A helical minibinder against a Burkholderiaceae TetR/AcrR regulator

The starting design was a 78-residue helical minibinder that lay against a mostly helical face of a TetR/AcrR family transcriptional regulator from Burkholderiaceae. All structures and binding outcomes described here were predicted by computation, and none was measured.

Target sequence: MSATQSGFTANASFPRIDTPSILQPPRQRRARETEQALLGAGRELLASRDFAAVSVAQIAAACQVSVGAFYGRFRDKMAYFEALRALVMEETAASTERYLAQERWEDVPTPVLLEKATRFMVLGTLANRGVIRASLRHASTRPEEWVPHRQSGEAIVERMVQLLVPRLAMPADTAEVRVRFAMQAVFSVLVNAVLNDSGPLHLDDEQMIPELNRLMAGYLGVPCAEPA

Starting binder sequence: GSERRTLRYILEYAEILFDDLIRDGDDDDDSYQQILRIIRSSPLGRKLYRRYRRRNRGQKSAKEAVRGILRAMRRYLR

Predicted complex (target, then binder):
Amino acid sequence: MSATQSGFTANASFPRIDTPSILQPPRQRRARETEQALLGAGRELLASRDFAAVSVAQIAAACQVSVGAFYGRFRDKMAYFEALRALVMEETAASTERYLAQERWEDVPTPVLLEKATRFMVLGTLANRGVIRASLRHASTRPEEWVPHRQSGEAIVERMVQLLVPRLAMPADTAEVRVRFAMQAVFSVLVNAVLNDSGPLHLDDEQMIPELNRLMAGYLGVPCAEPA
Amino acid sequence: GSERRTLRYILEYAEILFDDLIRDGDDDDDSYQQILRIIRSSPLGRKLYRRYRRRNRGQKSAKEAVRGILRAMRRYLR
């Protein structure tokens, strides 16, 4: 595989949605719309199936296009998955940057910020569980398949450090270690829930968000906000 | 079941994203298309999306579509 996959998120900040497509030629816009439809179809199928069980024929049929049309856009099923993952990473970066922007939280008490951020991460993980699980399984033999997710997670952690460290009642360098580790613990719980679904709490259990919030709040010395 | 619970969480996530875009005054159609993709990431969400699109065959902006589909999802979950 080319090195370009490992450098997908080389931006200094979260990737942005670029120039609106209104100025692009109609043929390019239609090709992009078809590509987005194919990516959406596979994304839906992955919500309830492992990627290995999703066929190109199923993806193409969901969009009422031929298998030939699929291969006209994607070299193979893996190239398709790489494009789908890139789309999800771009979406996640944009939404995270917007939701965790410092100015959004300036007048919000720390316990509320922490609960809302935890909820955001759990809900986002649930919304993208199929793509995340496929990447985790691919990474068992191809470690580079996880690199975009690791980079996405690192960006979220940096934003959380920015938001929380000034608010915690401890020296800043201690607070940074604590926030980074709390995030590591939360991500570890979520990754295991996506990959193994072993419990005792599953990703869609009502208690997952409250218990993760309790874990983070307790570790960081923050009062626990009531569930929303 | 579990499909209804997943839809409830997808609705909650989509509402968070939508409210954030509204708060920022963002009218970029692609931003709202992202929310539509998230809604369609669940079987029930896709079903409600297709029903909405059939009933609203005029070309509405993605922002208007998200608003209408979120209402339909809330109604379904009552």
């Amino acid at each position: 595989m080319s090195a370009t996959q490992s450098g997908f998120t080389a931006n200094a900040s979260f990737p942005r949605i670029d120039t609106p497509s209104i100025l692009q030629p109609p043929r390019q816009r239609r090709a992009r719309e078809t590509e987005q439809a194919l990516l959406g179809a596979g994304r839906e199928l992955l919500a309830s199936r492992d990627f290995a069980a999703v066929s190109v024929a199923q993806i193409a049929a969901a969009c009422q296009v031929s298998v030939g049309a699929f291969y006209g856009r994607f070299r193979d099923k893996m190239a398709y998955f790489e494009a789908l993952r890139a789309l999800v990473m771009e979406e996640t970066a944009a939404s995270t940057e917007r939701y965790l922007a410092q100015e959004r939280w300036e007048d919000v008490p720390t316990p509320v910020l922490l609960e809302k951020a935890t909820r955001f991460m759990v809900l986002g993980t649930l919304a993208n569980r199929g793509v995340i699980r496929a990447s985790l399984r691919h990474a068992s033999t191809r470690p580079e398949e996880w690199v975009p997710h690791r980079q996405s997670g690192e960006a979220i952690v940096e934003r959380m450090v920015q938001l929380l460290v000034p608010r915690l009642a401890m020296p800043a360098d201690t607070a940074e270690v604590r926030v980074r580790f709390a995030m590591q613990a939360v991500f570890s719980v979520l990754v295991n829930a996506v990959l193994n679904d072993s419990g005792p709490l599953h990703l869609d259990d009502e208690q997952m968000i409250p218990e993760l919030n309790r874990l983070m709040a307790g570790y960081l010395g923050v009062p626990c906000a009531e569930p929303a | 079941g579990s499909e209804r619970r997943t839809l409830r969480y997808i609705l909650e996530y989509a509402e968070i994203l939508f409210d954030d875009l509204i708060r920022d005054g963002d009218d970029d159609d692609d931003s709202y298309q992202q929310i539509l993709r998230i809604i369609r990431s669940s079987p029930l969400g896709r079903k409600l999306y297709r029903r909405y699109r059939r009933r609203n065959r005029g070309q509405k902006s993605a922002k208007e579509a998200v608003r209408g589909i979120l209402r339909a999802m809330r109604r379904y979950l009552r």

The binder's first helix supplied most of the interface. Its Y9, I10, Y13 and I16 covered a largely nonpolar patch formed by target Y99, F120, L123, G124, L126 and A127, while its E12 and D20 made salt bridges to target R119 and R104. In the second helix, binder R37 lay near target R43 and E91, and in the third, binder R46 paired with target E44. Each mutant was built from and compared with the reference, meaning the best design up to that point.

The first mutant combined Y to F at position 13, L to D at position 21 and R to D at position 23. It was predicted to hold the target more loosely than the reference. Binder F13 kept the tyrosine's nonpolar contacts, but D21 gave up the leucine's contact with target R98, and D23 found no steady partner. The binder shifted, and its D20 lost touch with target R98 and Y99. The cost may therefore have arisen at this end of the first helix.

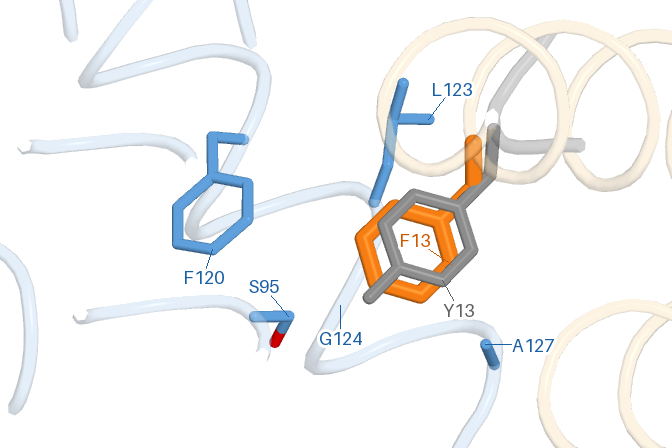
Y to F at position 13 beside target F120, L123, G124 and A127, with the old side chain gray, the new one orange and target residues blue. Each close-up shows one of several predicted models, with close polar atoms joined by dashes; the description keeps to bonds found in a majority of the models.

A mutant with Y to L at position 13, D to E at position 24 and I to D at position 38 was expected to bind far less avidly than the reference. It could not be placed reliably on the target. Losing the aromatic ring beside target F120 and L123, or putting a charge near target A127, could each have contributed.

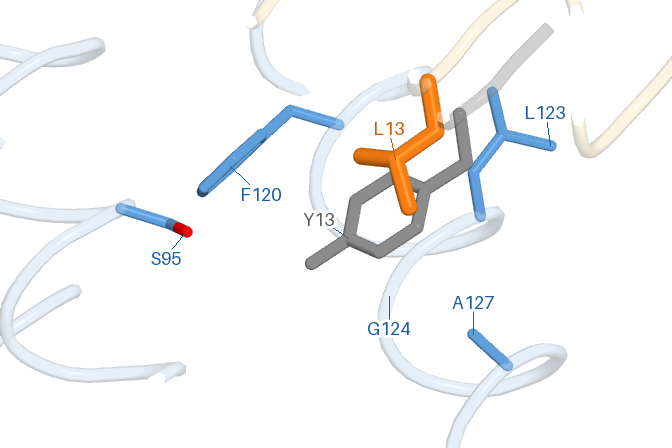
Y to L at position 13, with target F120, L123, G124 and A127.

Replacing R with A at position 37 improved predicted binding. The arginine had touched target L87 and formed a salt bridge with E91, but had also brought its positive charge close to target R43. Alanine merely grazed R43, so relief of repulsion or crowding apparently outweighed the lost bridge. This mutant became the reference.

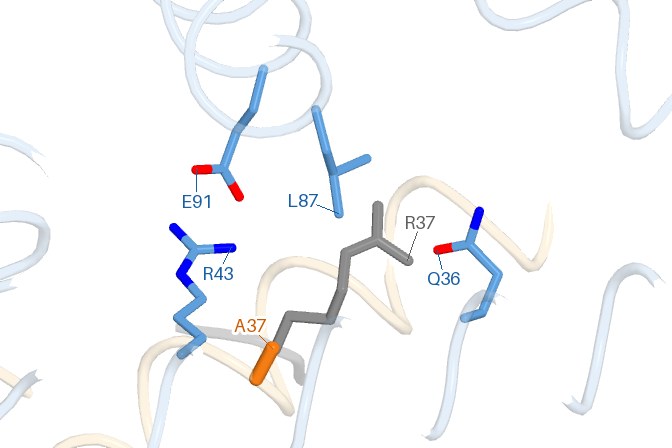
R to A at position 37, with target R43, L87 and E91.

After Q to R at position 59, the modelled binder held on about as tightly as the reference. Neither side chain at this loop position made a lasting contact with the target, although the binder settled differently. The replacement was not kept.

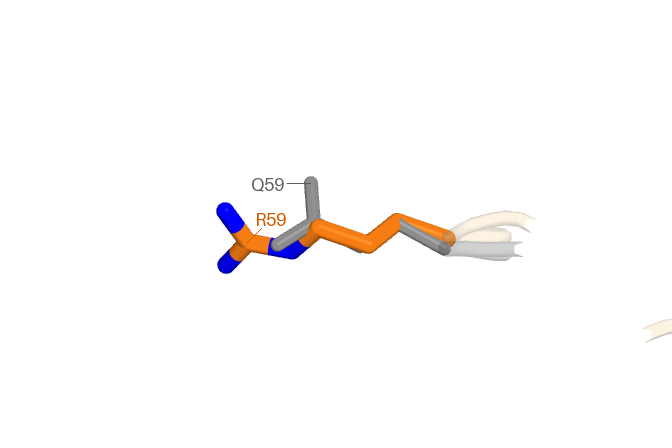
Q to R at position 59, with no target residue near enough to be drawn.

The mutant with I to A at position 16 was predicted to bind far less avidly. The isoleucine had reached from the first helix to target Y99 and F120, and without it no dependable binding arrangement emerged. A methyl group was probably too small to fill the space against those rings.

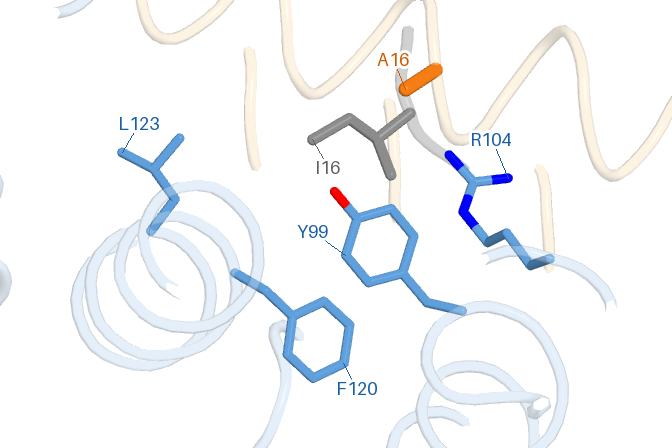
I to A at position 16, with target Y99, R104, F120 and L123.

Together, R to K at position 23, D to N at position 30 and I to V at position 38 improved computed binding. Binder K23 stayed clear of target R104, ending a close approach of like charges. Binder N30 exchanged a salt bridge to target R32 for a hydrogen bond to Q36, and binder V38 rested against target A127, which isoleucine had only brushed. Binder S41 also gained contacts with target A127 and R129, suggesting a better seated second helix. No single replacement could be credited, and all three passed into the new reference.

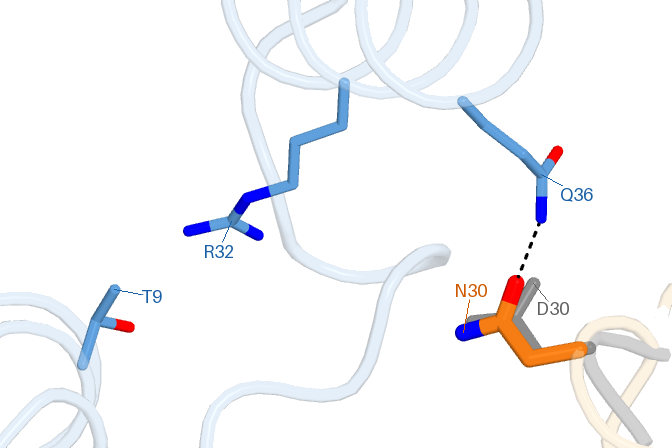
D to N at position 30, with target R32 and Q36.

After L to I at position 17, N to F at position 30 and A to F at position 37, the binder was expected to hold on far more loosely. Position 17 lost a light contact with target F120, and position 30 traded its hydrogen bond for contact with target E90. Binder F37 met target G40, R43 and L87. The added contacts did not compensate, perhaps because bulky nonpolar rings suited this charged surface poorly.

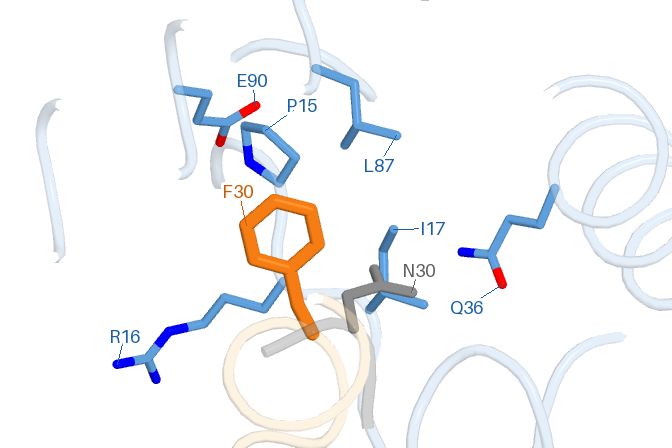
N to F at position 30, with target Q36, L87 and E90.

The mutant with S to A at position 41 was predicted to bind less avidly. The serine had sat against target A127 while its backbone formed a hydrogen bond with target R129. Alanine lost that bond and only skimmed target A47 and A127. Since the bond came from the backbone, serine presumably helped by positioning this part of the second helix.

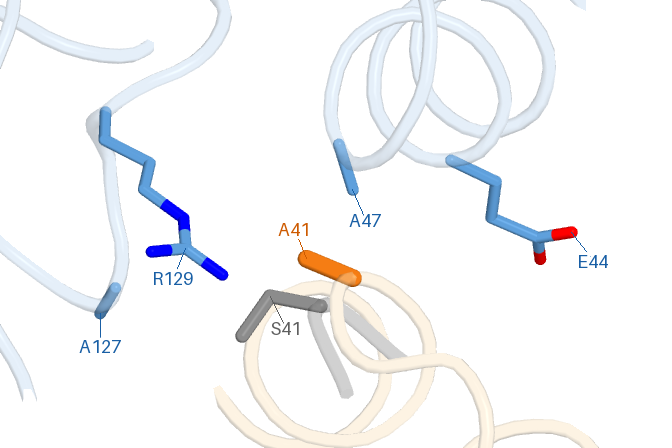
S to A at position 41, with target A47, A127 and R129.

The reversal A to R at position 37 weakened predicted binding. The salt bridge to target E91 returned, but so did the like charge beside target R43, and binder V38 and S41 lost their seating on target A127. This supported the inference that arginine cost more here than its bridge repaid.

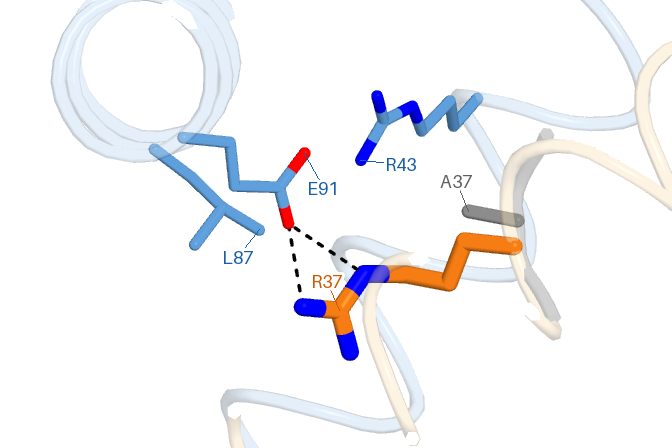
A to R at position 37, with target R43, L87 and E91.

After N to E at position 30, A to R at position 37 and Q to R at position 59, the modelled hold was far looser. Binder R37 again approached target R43, and the same contacts with target A127 disappeared. Binder R59 remained unengaged, while E30 lost the hydrogen bond to target Q36 and binder K23 drew near target R104. Those last two changes may have deepened the loss.

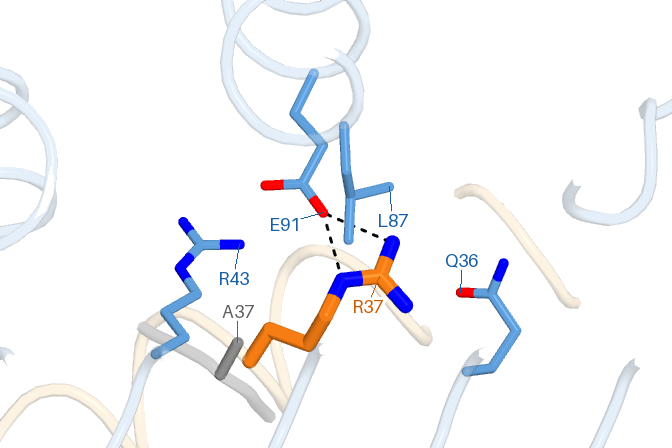
A to R at position 37, with target Q36, R43, L87 and E91.

The mutant with T to I at position 6, R to Y at position 50 and Q to P at position 59 was expected to bind much as the reference did. Binder I6 touched target D204 where threonine had made a hydrogen bond, and binder Y50 replaced a salt bridge to target E44 with a hydrogen bond and close contact. Position 59 stayed off the interface. These polar sites seemed to accept alternative partners, and the reference was retained.

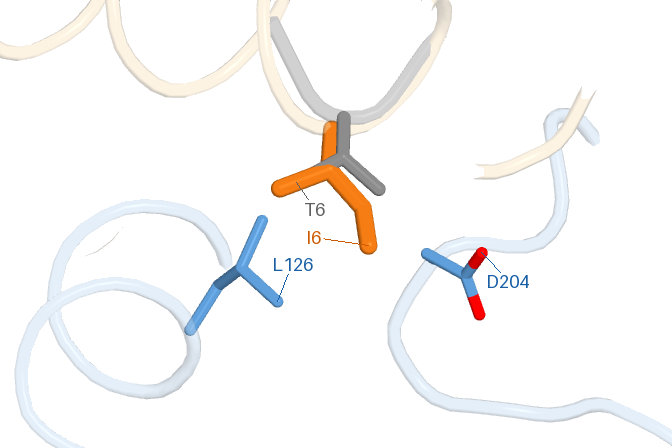
T to I at position 6, with target L126 and D204.

Combining E to F at position 12, L to G at position 21 and Q to H at position 33 greatly weakened predicted binding, leaving the binder's placement uncertain. The original residues had contacted target R119, R98 and Q36, respectively. Phenylalanine could not preserve the salt bridge to R119, and glycine may have loosened the first helix, but the effects could not be separated.

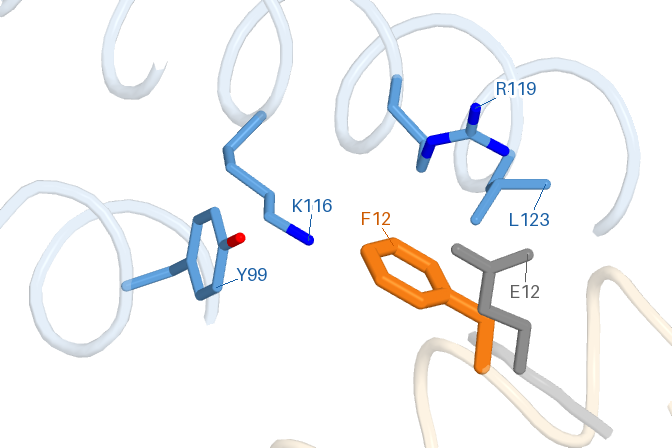
E to F at position 12, overlaid on the reference's pose, with target K116, R119 and L123.

After R to N at position 5, the computed hold was about as tight as before. Asparagine lost the contact with target E206 but preserved the hydrogen bond to the backbone of target D204, and binder Y9 gained contact with target I209. A positive charge thus appeared dispensable here. The reference stayed unchanged.

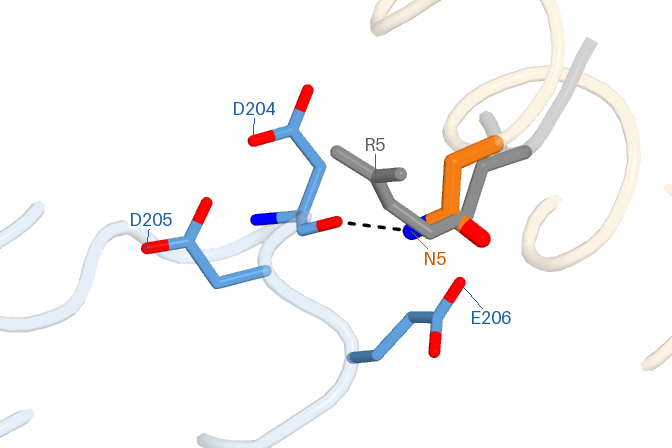
R to N at position 5, with target D204, D205 and E206.

The mutant with Y to L at position 9, S to A at position 41 and R to G at position 46 was predicted to bind about as avidly as the reference and was not adopted. Binder L9 kept the tyrosine's contacts with target L123, L126 and D204. Binder A41 again lost the bond to target R129, and G46 lost the salt bridge to target E44. New bridges from binder R5 to target D204 and D205 may have offset these losses.

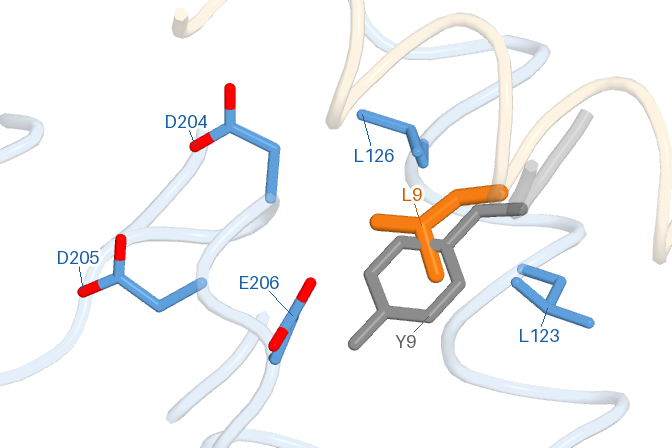
Y to L at position 9, with target L123, L126 and D204.

Replacing S with E at position 41 greatly weakened modelled binding. Glutamate formed a salt bridge with target R43 and touched A47 and A127, but the backbone bond to target R129 vanished, and binder K23 approached target R104. As with alanine, disturbed local positioning was a plausible cause, here perhaps aggravated by a larger, charged side chain.

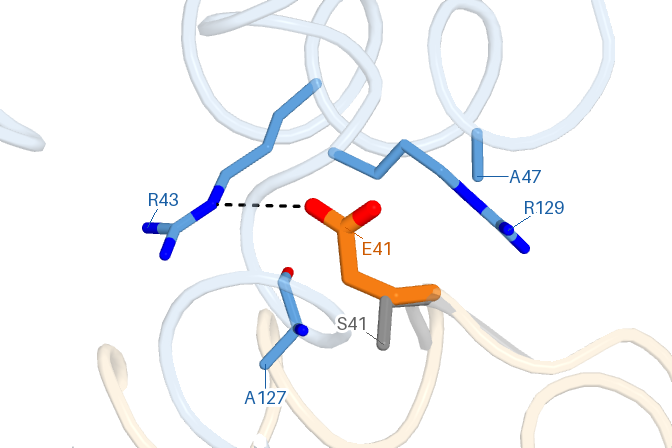
S to E at position 41, with target R43, A47, A127 and R129.

The best design overall carried R to K at position 23, D to N at position 30, R to A at position 37 and I to V at position 38. It was predicted to bind far better than the starting design, through a confidently modelled interface.

Final binder sequence: GSERRTLRYILEYAEILFDDLIKDGDDDDNSYQQILAVIRSSPLGRKLYRRYRRRNRGQKSAKEAVRGILRAMRRYLR

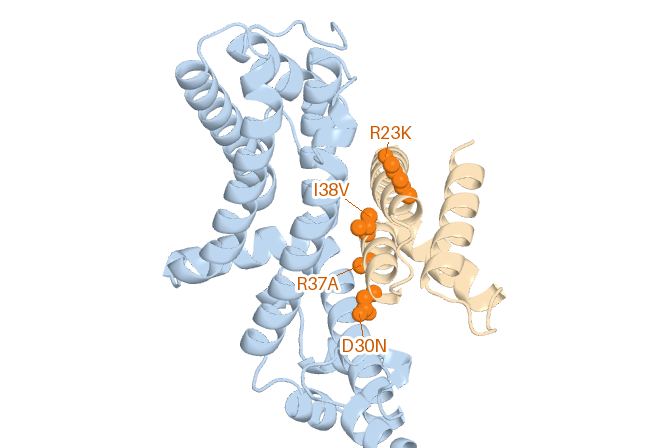
The final complex, with the target pale blue, the binder pale orange and side chains that differ from the start as orange spheres.

The predictions favored a nonpolar face on the binder's first helix, with isoleucine rather than alanine at position 16 against target Y99 and F120. Binder Y13, E12 and L21 appeared worth keeping, although each was changed only alongside other residues. On the second helix they favored a small, uncharged alanine at position 37 and serine at position 41, with the combination of K23, N30 and V38 adding further benefit. Binder positions 5 and 59 tolerated change, as did 6, 9, 46 and 50 in combinations. The predictions argued against positive charge beside target R43 and probably R104, against bulk at positions 37 and 41, and against salt bridges gained at the expense of the fit around target A127 and R129.